The binder covered a patch on a SLAP domain-containing protein from Bacillales: an exposed strand edge and the loop after it, an acidic helix face beside an arginine, and a hydrophobic area with two tryptophans. It was a 76-residue minibinder that paired one strand with that edge and laid its long C-terminal loop across the rest.

Target sequence: MQQLQFEASWDKALAAEDRLEIKRIFDETKRHDQSDIVFTPIREANNHEEALLVTVLVHNFTNESLSFQNTRLLYSIQGEVIAEETFTLPALSIPHKTSMPWTFIFPKGSYQQQSDIVNGHIRLI

Starting binder sequence: GVLRVETDDPKIAAKALKIALKLGIKNIYIKLEKGDRKVISKIRKELKKIKRKDDDINIFFSRKDDKFSELLIPHV

Backbone model:
């Protein structure tokens, strides 16, 4: 059975309403007929330095733990690759059959500017 | 600490930044009413006029229809 967990800093910092909304998204997306890694979109934002902040629920539907060491991720909108970055995230370790939220940060200049505000999708390469 | 404001008005955003600096709040969350890039650009220009110390002050922009109340970057 898929489990929802929060990395320690998320667990400490999340407001009750935001935790409930992530739980709702988890409950809607926790069933999957394949044993793979899925990044379910939660929301996007920008900061004052024009970084793109992509928040996803990372579903580990596999039987192995998932970690991020020099891990290449693509960010795409409607099939078009908008950004690619490599991530090393020592704080994020996702047990087997476990989903955890995370925000991936794409720095200014690493992604194509979009005129429409449309959520994209993250994929492992 | 997060200072939250809902506005498209650069002057209101500037007041929020000044309040955050005075109170030592390092994260400012601006929920935009219209949320287009022209509004963000105007706000950024106004916020650049405010001199500040070399502090880790983070300013975030999201849309009014955003369901979340937080920045969702606690790991940073």
């Amino acid at each position: 059975m898929q489990q929802l967990q929060f990395e320690a800093s998320w667990d400490k910092a999340l407001a009750a309403e935001d935790r409930l909304e992530i739980k709702r998204i988890f409950d809607e997306t926790k069933r999957h007929d394949q044993s793979d890694i899925v990044f379910t979109p939660i929301r996007e934002a920008n900061n004052h330095e024009e970084a793109l902040l992509v928040t996803v629920l990372v579903h580990n539907f596999t039987n192995e733990s998932l970690s991020f060491q020099n891990t290449r991720l693509l960010y795409s909108i409607q099939g078009e690759v908008i950004a690619e970055e490599t991530f090393t995230l020592p704080a994020l370790s996702i047990p087997h059959k476990t989903s955890m939220p995370w925000t991936f940060i794409f720095p200014k200049g690493s992604y194509q500017q979009q005129s429409d505000i449309v959520n994209g999708h993250i994929r492992l390469i | 600490g997060v200072l939250r404001v809902e506005t498209d008005d650069p002057k209101i955003a500037a007041k929020a930044l000044k309040i955050a600096l005075k109170l030592g709040i390092k994260n400012i969350y601006i929920k935009l009413e219209k949320g287009d890039r022209k509004v963000i650009s105007k706000i950024r220009k106004e916020l650049k006029k405010i001199k500040r110390k070399d502090d880790d002050i983070n300013i975030f922009f999201s849309r009014k229809d955003d369901k979340f109340s937080e920045l969702l970057i606690p790991h940073v």

All structures and outcomes here were computed, and none was checked by experiment. Each trial made replacements in the working design, the best binder up to that point, and was judged against it.

## Trial 1: positions 66 and 69

Under D66→Q/S69→Y, the predicted interface became weaker. In the binder's C-terminal loop, D66 had formed a salt bridge with target R43, and S69 had hydrogen-bonded to target E17 and D18. The variant could not be placed reliably on the target. Glutamine lacks the charge for the bridge, and tyrosine may be too bulky for serine's place, so either could have been responsible.

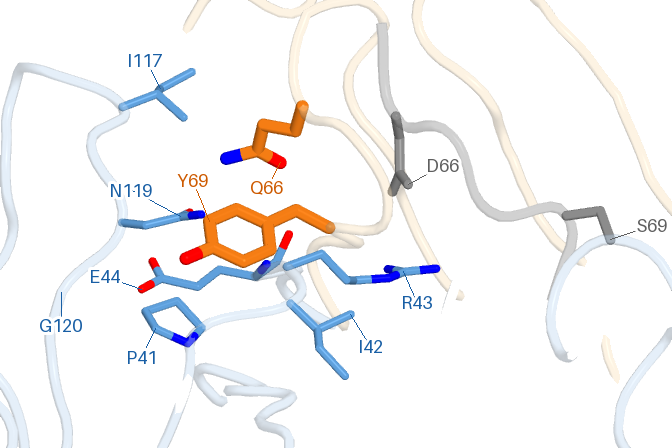
D66→Q/S69→Y laid onto the earlier pose near target I42, R43 and E44, with old side chains gray, new ones orange and target residues blue. Each close-up shows one of several predicted models, with close polar atoms joined by dashes; the description keeps to bonds found in a majority of the models.

## Trial 2: positions 44 and 70

With R44→S/E70→G on the binder, predicted affinity increased. On the binder's second helix, R44 had hydrogen-bonded to the backbone of target N47 and rested against E50; serine instead touched target H48 and bonded to its backbone. Binder E70 had held a negative charge close to target D18. Glycine removed that likely repulsion while keeping the backbone hydrogen bonds to target D18 and R43. Neither replacement was tested alone, and both entered the working design.

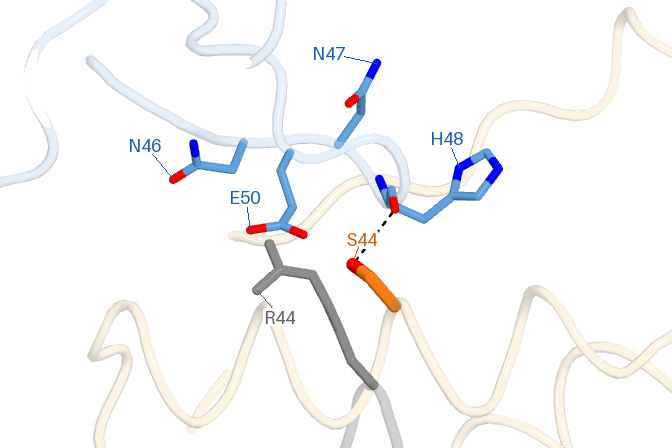
R44→S beside target N46, N47, H48 and E50.

## Trial 3: positions 66 and 72

When the binder underwent D66→N/L72→I, its complex was predicted to form far less readily. Binder L72 had nestled against target W10 and R43, its backbone bonded to T103. No dependable pose emerged for the variant. Isoleucine branches nearer the backbone and may have fitted poorly, while asparagine removed the charge facing target R43.

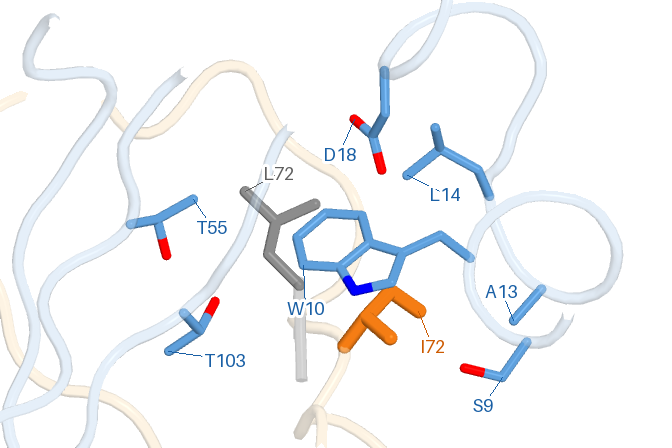
L72→I among target W10, L14, T55 and T103.

## Trial 4: positions 68 and 75

Under F68→Q/H75→N, the modelled interface weakened. In the binder's loop, F68 had lain against target D18, E21, I42 and R43, and the backbone of H75 had bonded to target S9. The new contacts were uncertain. Losing the broad aromatic ring was a plausible cause, although the histidine replacement may have contributed.

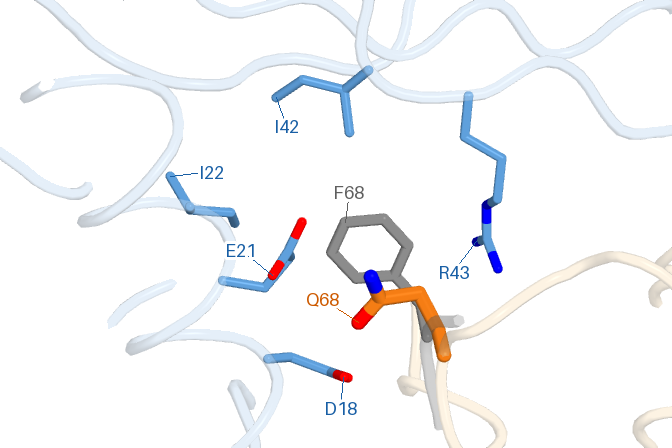
F68→Q laid onto the earlier pose, with target D18, E21, I42 and R43.

## Trial 5: position 63

With R63→V, predicted affinity roughly matched that of the working design. This binder loop arginine had formed a salt bridge with target D116 and touched V118. Valine leaned on target I117 instead, while binder R37 traded its hydrogen bond to target Q113 for a salt bridge with E44. The bridge to D116 appeared dispensable, but valine offered no advantage and was not kept.

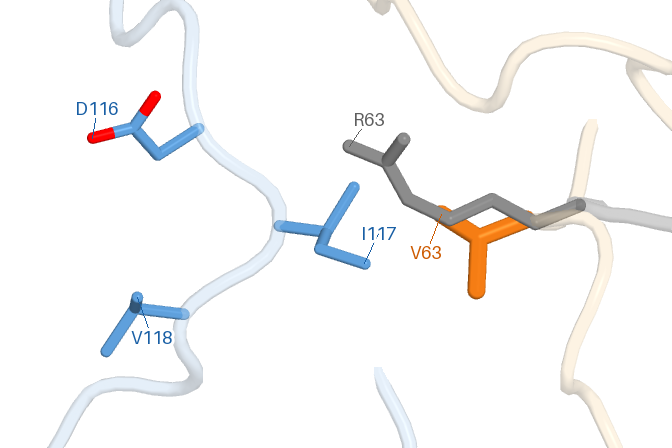
R63→V beside target D116, I117 and V118.

## Trial 6: position 60

After F60→D, the complex was expected to form about as readily. From the binder's third strand, F60 had packed against target R43, A45 and L53, whereas aspartate only grazed that area. The strand paired with the target through its backbone, which may explain why so large a chemical change was tolerated. The working design retained F60.

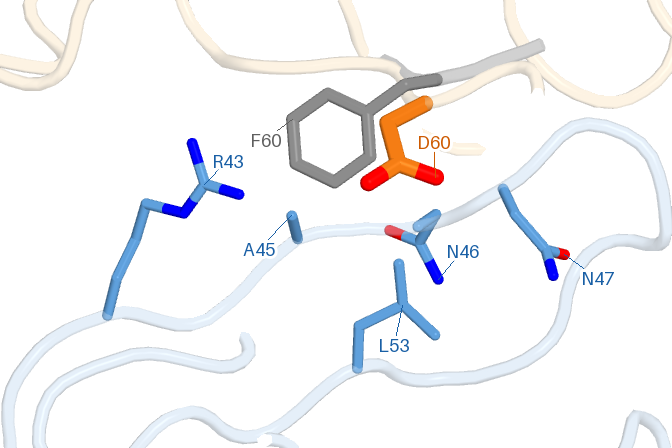
F60→D facing target R43, A45, N47 and L53.

## Trial 7: positions 37 and 68

Under R37→N/F68→E, the predicted interface became much weaker. Binder R37, on the second helix, had hydrogen-bonded to target Q113. The variant had no trustworthy pose, but glutamate in place of binder F68 would both remove the ring and bring a negative charge near target D18 and E21. That seemed the likelier problem, though the pair did not isolate it.

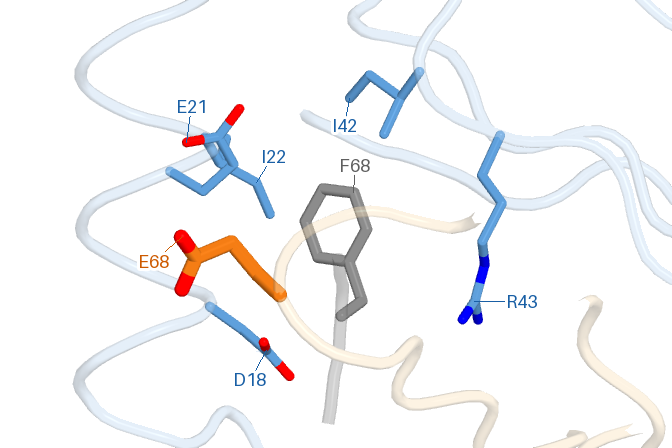
F68→E laid onto the earlier pose, with target D18, E21, I22 and R43.

## Trial 8: positions 60 and 66

With F60→S/D66→Q, predicted affinity fell sharply. The binder gave up the ring that met target A45 and L53 and the charge that paired with target R43, and its placement became uncertain. Since position 60 had tolerated aspartate, suspicion fell on the loss of binder D66, alone or compounded by the serine.

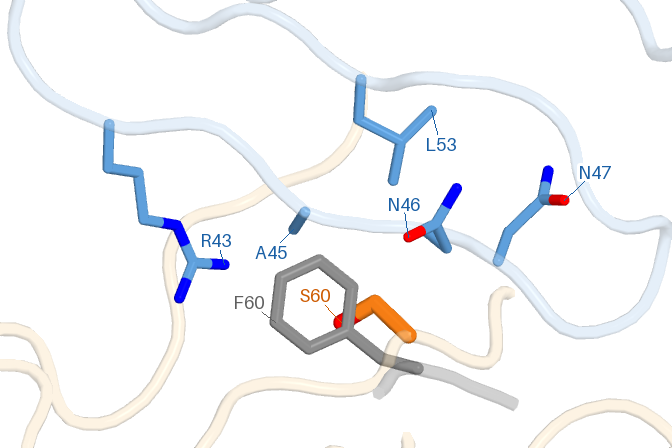
F60→S near target R43, A45 and L53.

## Trial 9: positions 63 and 68

When the binder underwent R63→K/F68→H, its complex was predicted to form much less readily. No reliable pose was available to inspect. Lysine preserved the charge that had faced target D116, whereas histidine offered a smaller, more polar ring to the surface around target I42. Every variant lacking binder F68 had lost ground, suggesting a need for phenylalanine, although each carried a second replacement.

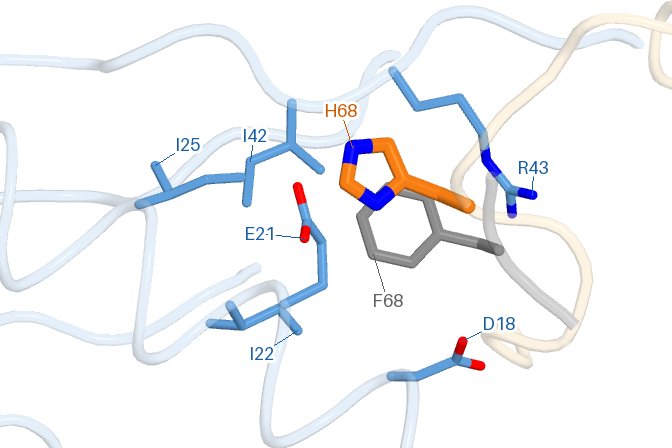
F68→H laid onto the earlier pose, with target E21, I22, I25 and I42.

## Trial 10: positions 63 and 75

Under R63→L/H75→L, the computed interface became weaker. Binder L63 only brushed target D116, and L75 made no lasting contact where histidine had bonded through its backbone to target S9. Both the salt bridge and that bond had also vanished in trial 5 without penalty, so these losses did not fully explain the decline.

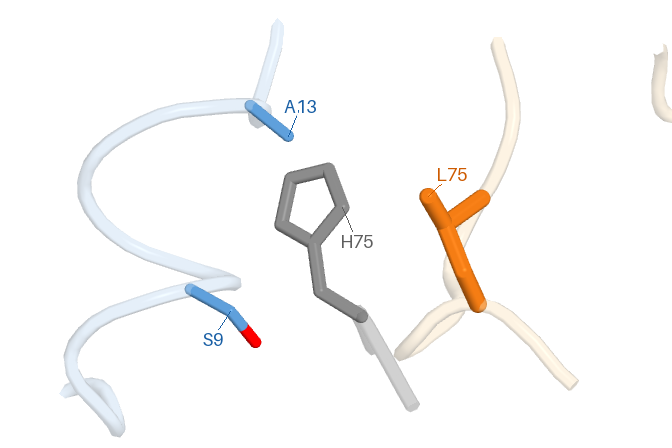
H75→L near target S9 and A13.

## Trial 11: position 66

With D66→L, predicted affinity decreased. Aspartate had both packed against target R43 and paired with its charge; leucine merely skimmed target E44. Binder R37 also lost its bond to target Q113. This single replacement gave the clearest evidence that the salt bridge mattered, in agreement with the earlier pairs that put glutamine or asparagine here.

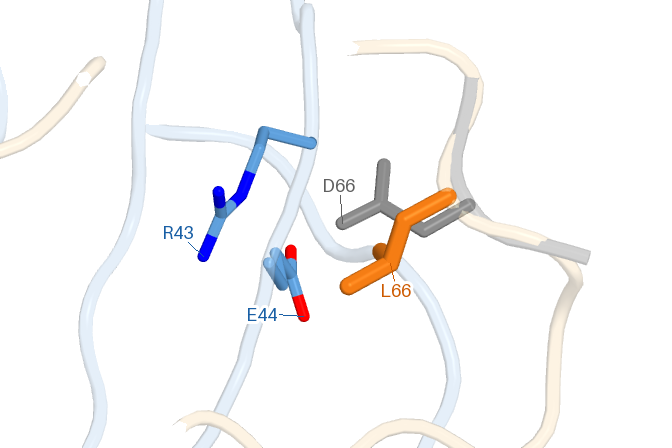
D66→L beside target R43 and E44.

## Trial 12: position 40

After I40→S, the complex was predicted to form about as readily as before. On the binder's second helix, I40 had touched target N46, and the shorter serine found no consistent partner. That contact apparently contributed little, and the working design stayed unchanged.

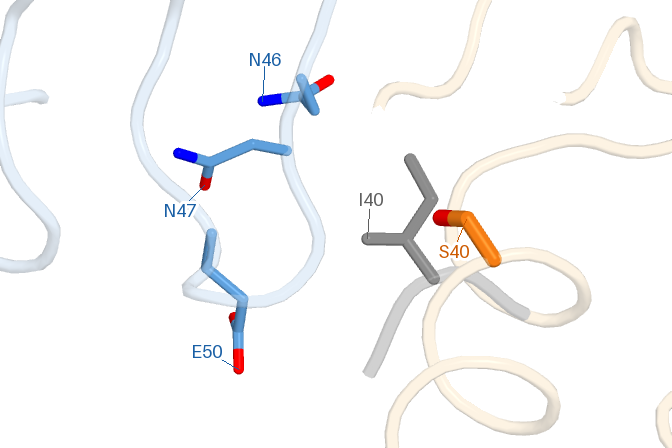
I40→S near target N46, N47 and E50.

## Trial 13: position 29

Under Y29→V, the modelled interface became neither clearly stronger nor weaker. Y29, on the binder's second strand, had hydrogen-bonded to target R43 at the start but scarcely reached it in the working design. Valine made no regular contact, and there was probably little to lose. It was not carried forward.

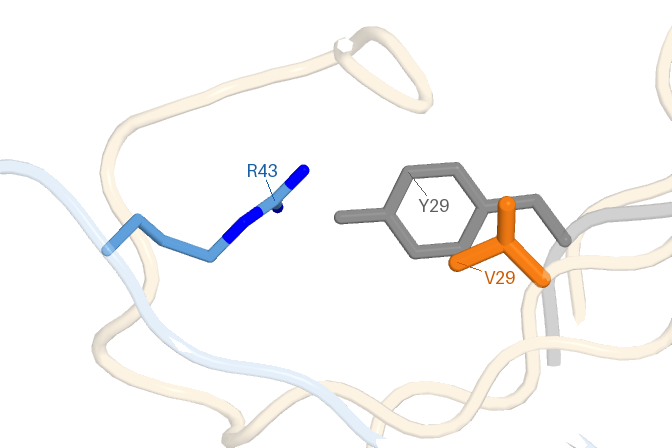
Y29→V near target R43.

## Trial 14: position 74

With P74→Y, predicted affinity stayed about level. Near the binder's C-terminus, proline had sat against target W10 and W102. Tyrosine spread over target S9, W10, A13 and L14 and added a backbone hydrogen bond to S9, but left W102. The broader contact brought no evident benefit, and proline remained.

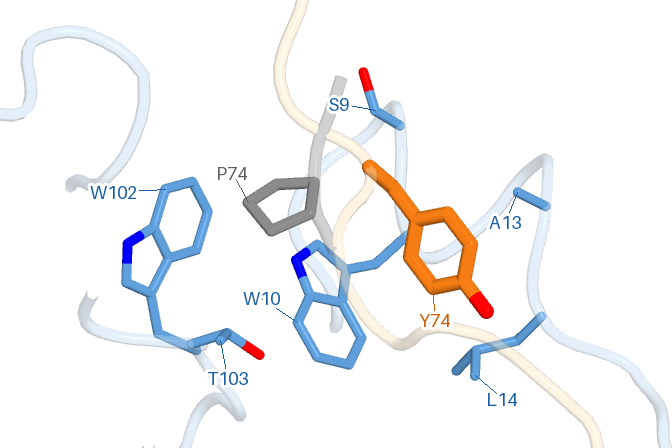
P74→Y among target S9, W10, A13, L14 and W102.

## Trial 15: position 63

When the binder underwent R63→A, its complex was expected to form about as readily. Alanine gave up the salt bridge to target D116 and touched I117, while binder R37 again paired with target E44. As with valine, that rearrangement may have offset the loss. The working design kept R63.

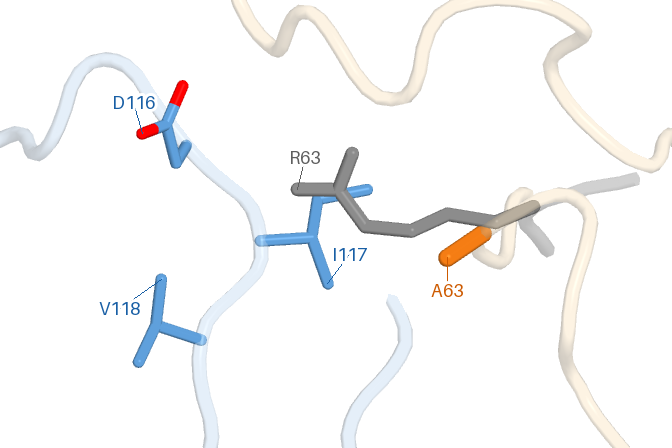
R63→A beside target D116, I117 and V118.

## Trial 16: positions 37 and 75

Under R37→A/H75→R, the predicted interface kept about the same strength. Binder A37 lost the hydrogen bond to target Q113, and binder R75 only glanced off target S9. Neither original bond seemed essential, which pointed further toward the loss of binder F68 in trials 4 and 7. The pair was not adopted.

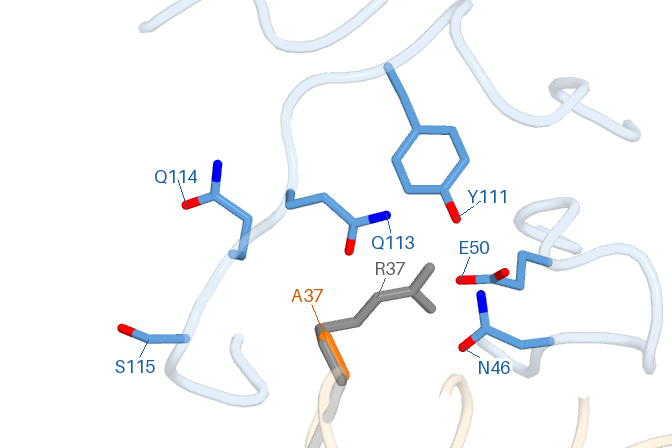
R37→A near target Y111, Q113 and Q114.

## Trial 17: position 35

With G35→Y, predicted affinity increased greatly. Glycine, in the loop before the binder's second helix, had made no stable contact. Tyrosine reached target N46 and hydrogen-bonded to both its backbone and its side chain, while binder R63 gained bonds to the backbone of target E44 and I117. A tyrosine hydroxyl can both donate and accept hydrogen bonds, so it probably added an anchor beside the paired strands. Y35 joined the working design.

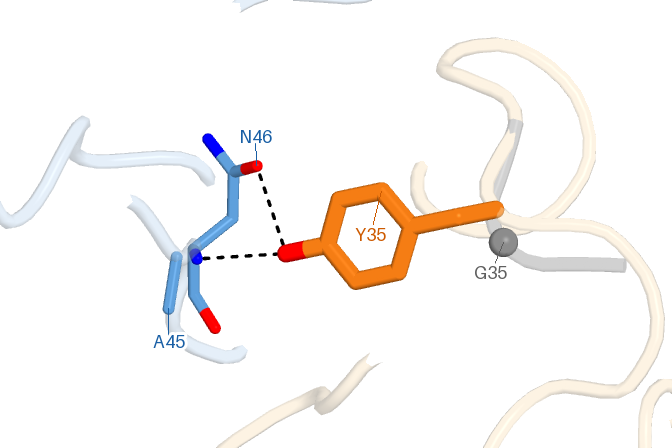
G35→Y beside target A45 and N46.

## Trial 18: positions 29 and 51

After Y29→I/K51→I, the complex was predicted to form more readily. Binder I29 lost tyrosine's faint touch on target R43. At binder loop position 51, where lysine had no regular partner, isoleucine settled against target H48. A nonpolar side chain on that ring was the likelier source of the gain, given the neutral result of Y29→V, but neither replacement was isolated. Both were kept.

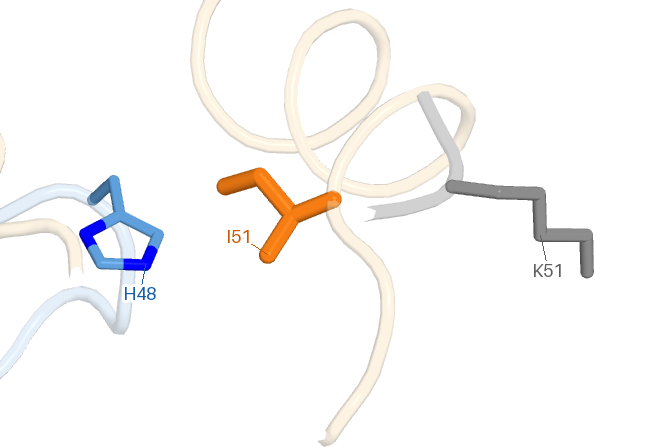
K51→I beside target H48, with the old binder laid onto the new pose.

## The resulting design

The best design came from trial 18 and carried Y29→I/G35→Y/R44→S/K51→I/E70→G. Its interface was modelled with confidence and predicted to be far better than the starting one.

Final binder sequence: GVLRVETDDPKIAAKALKIALKLGIKNIIIKLEKYDRKVISKISKELKKIIRKDDDINIFFSRKDDKFSGLLIPHV

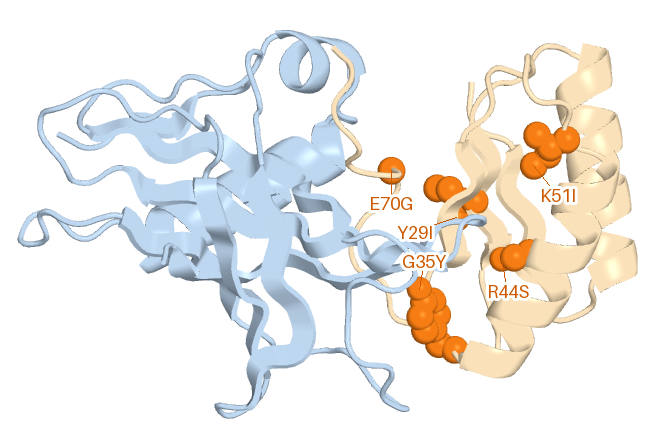
The final complex, with the target pale blue, the binder pale orange and side chains that differ from the start shown as orange spheres.

The predictions favored a binder whose strand, at I59 and F61, paired with the backbone of target H48 and N46, reinforced by a tyrosine at binder position 35 that hydrogen-bonded to target N46. A small polar residue at binder position 44 and a nonpolar one at 51, both against target H48, belonged to improved pairs, as did glycine at 70. In the binder's C-terminal loop, the favored arrangement had aspartate at 66 for target R43 and, on evidence from paired replacements only, phenylalanine at 68, serine at 69 and leucine at 72.

Binder positions 29, 37, 40, 60, 63, 74 and 75 each tolerated at least one replacement, although leucines at 63 and 75 together fared worse. The changes to avoid, by these predictions, were removing the negative charge at 66 and, less certainly, putting polar residues at 68 or acidic ones close to target D18 and E21.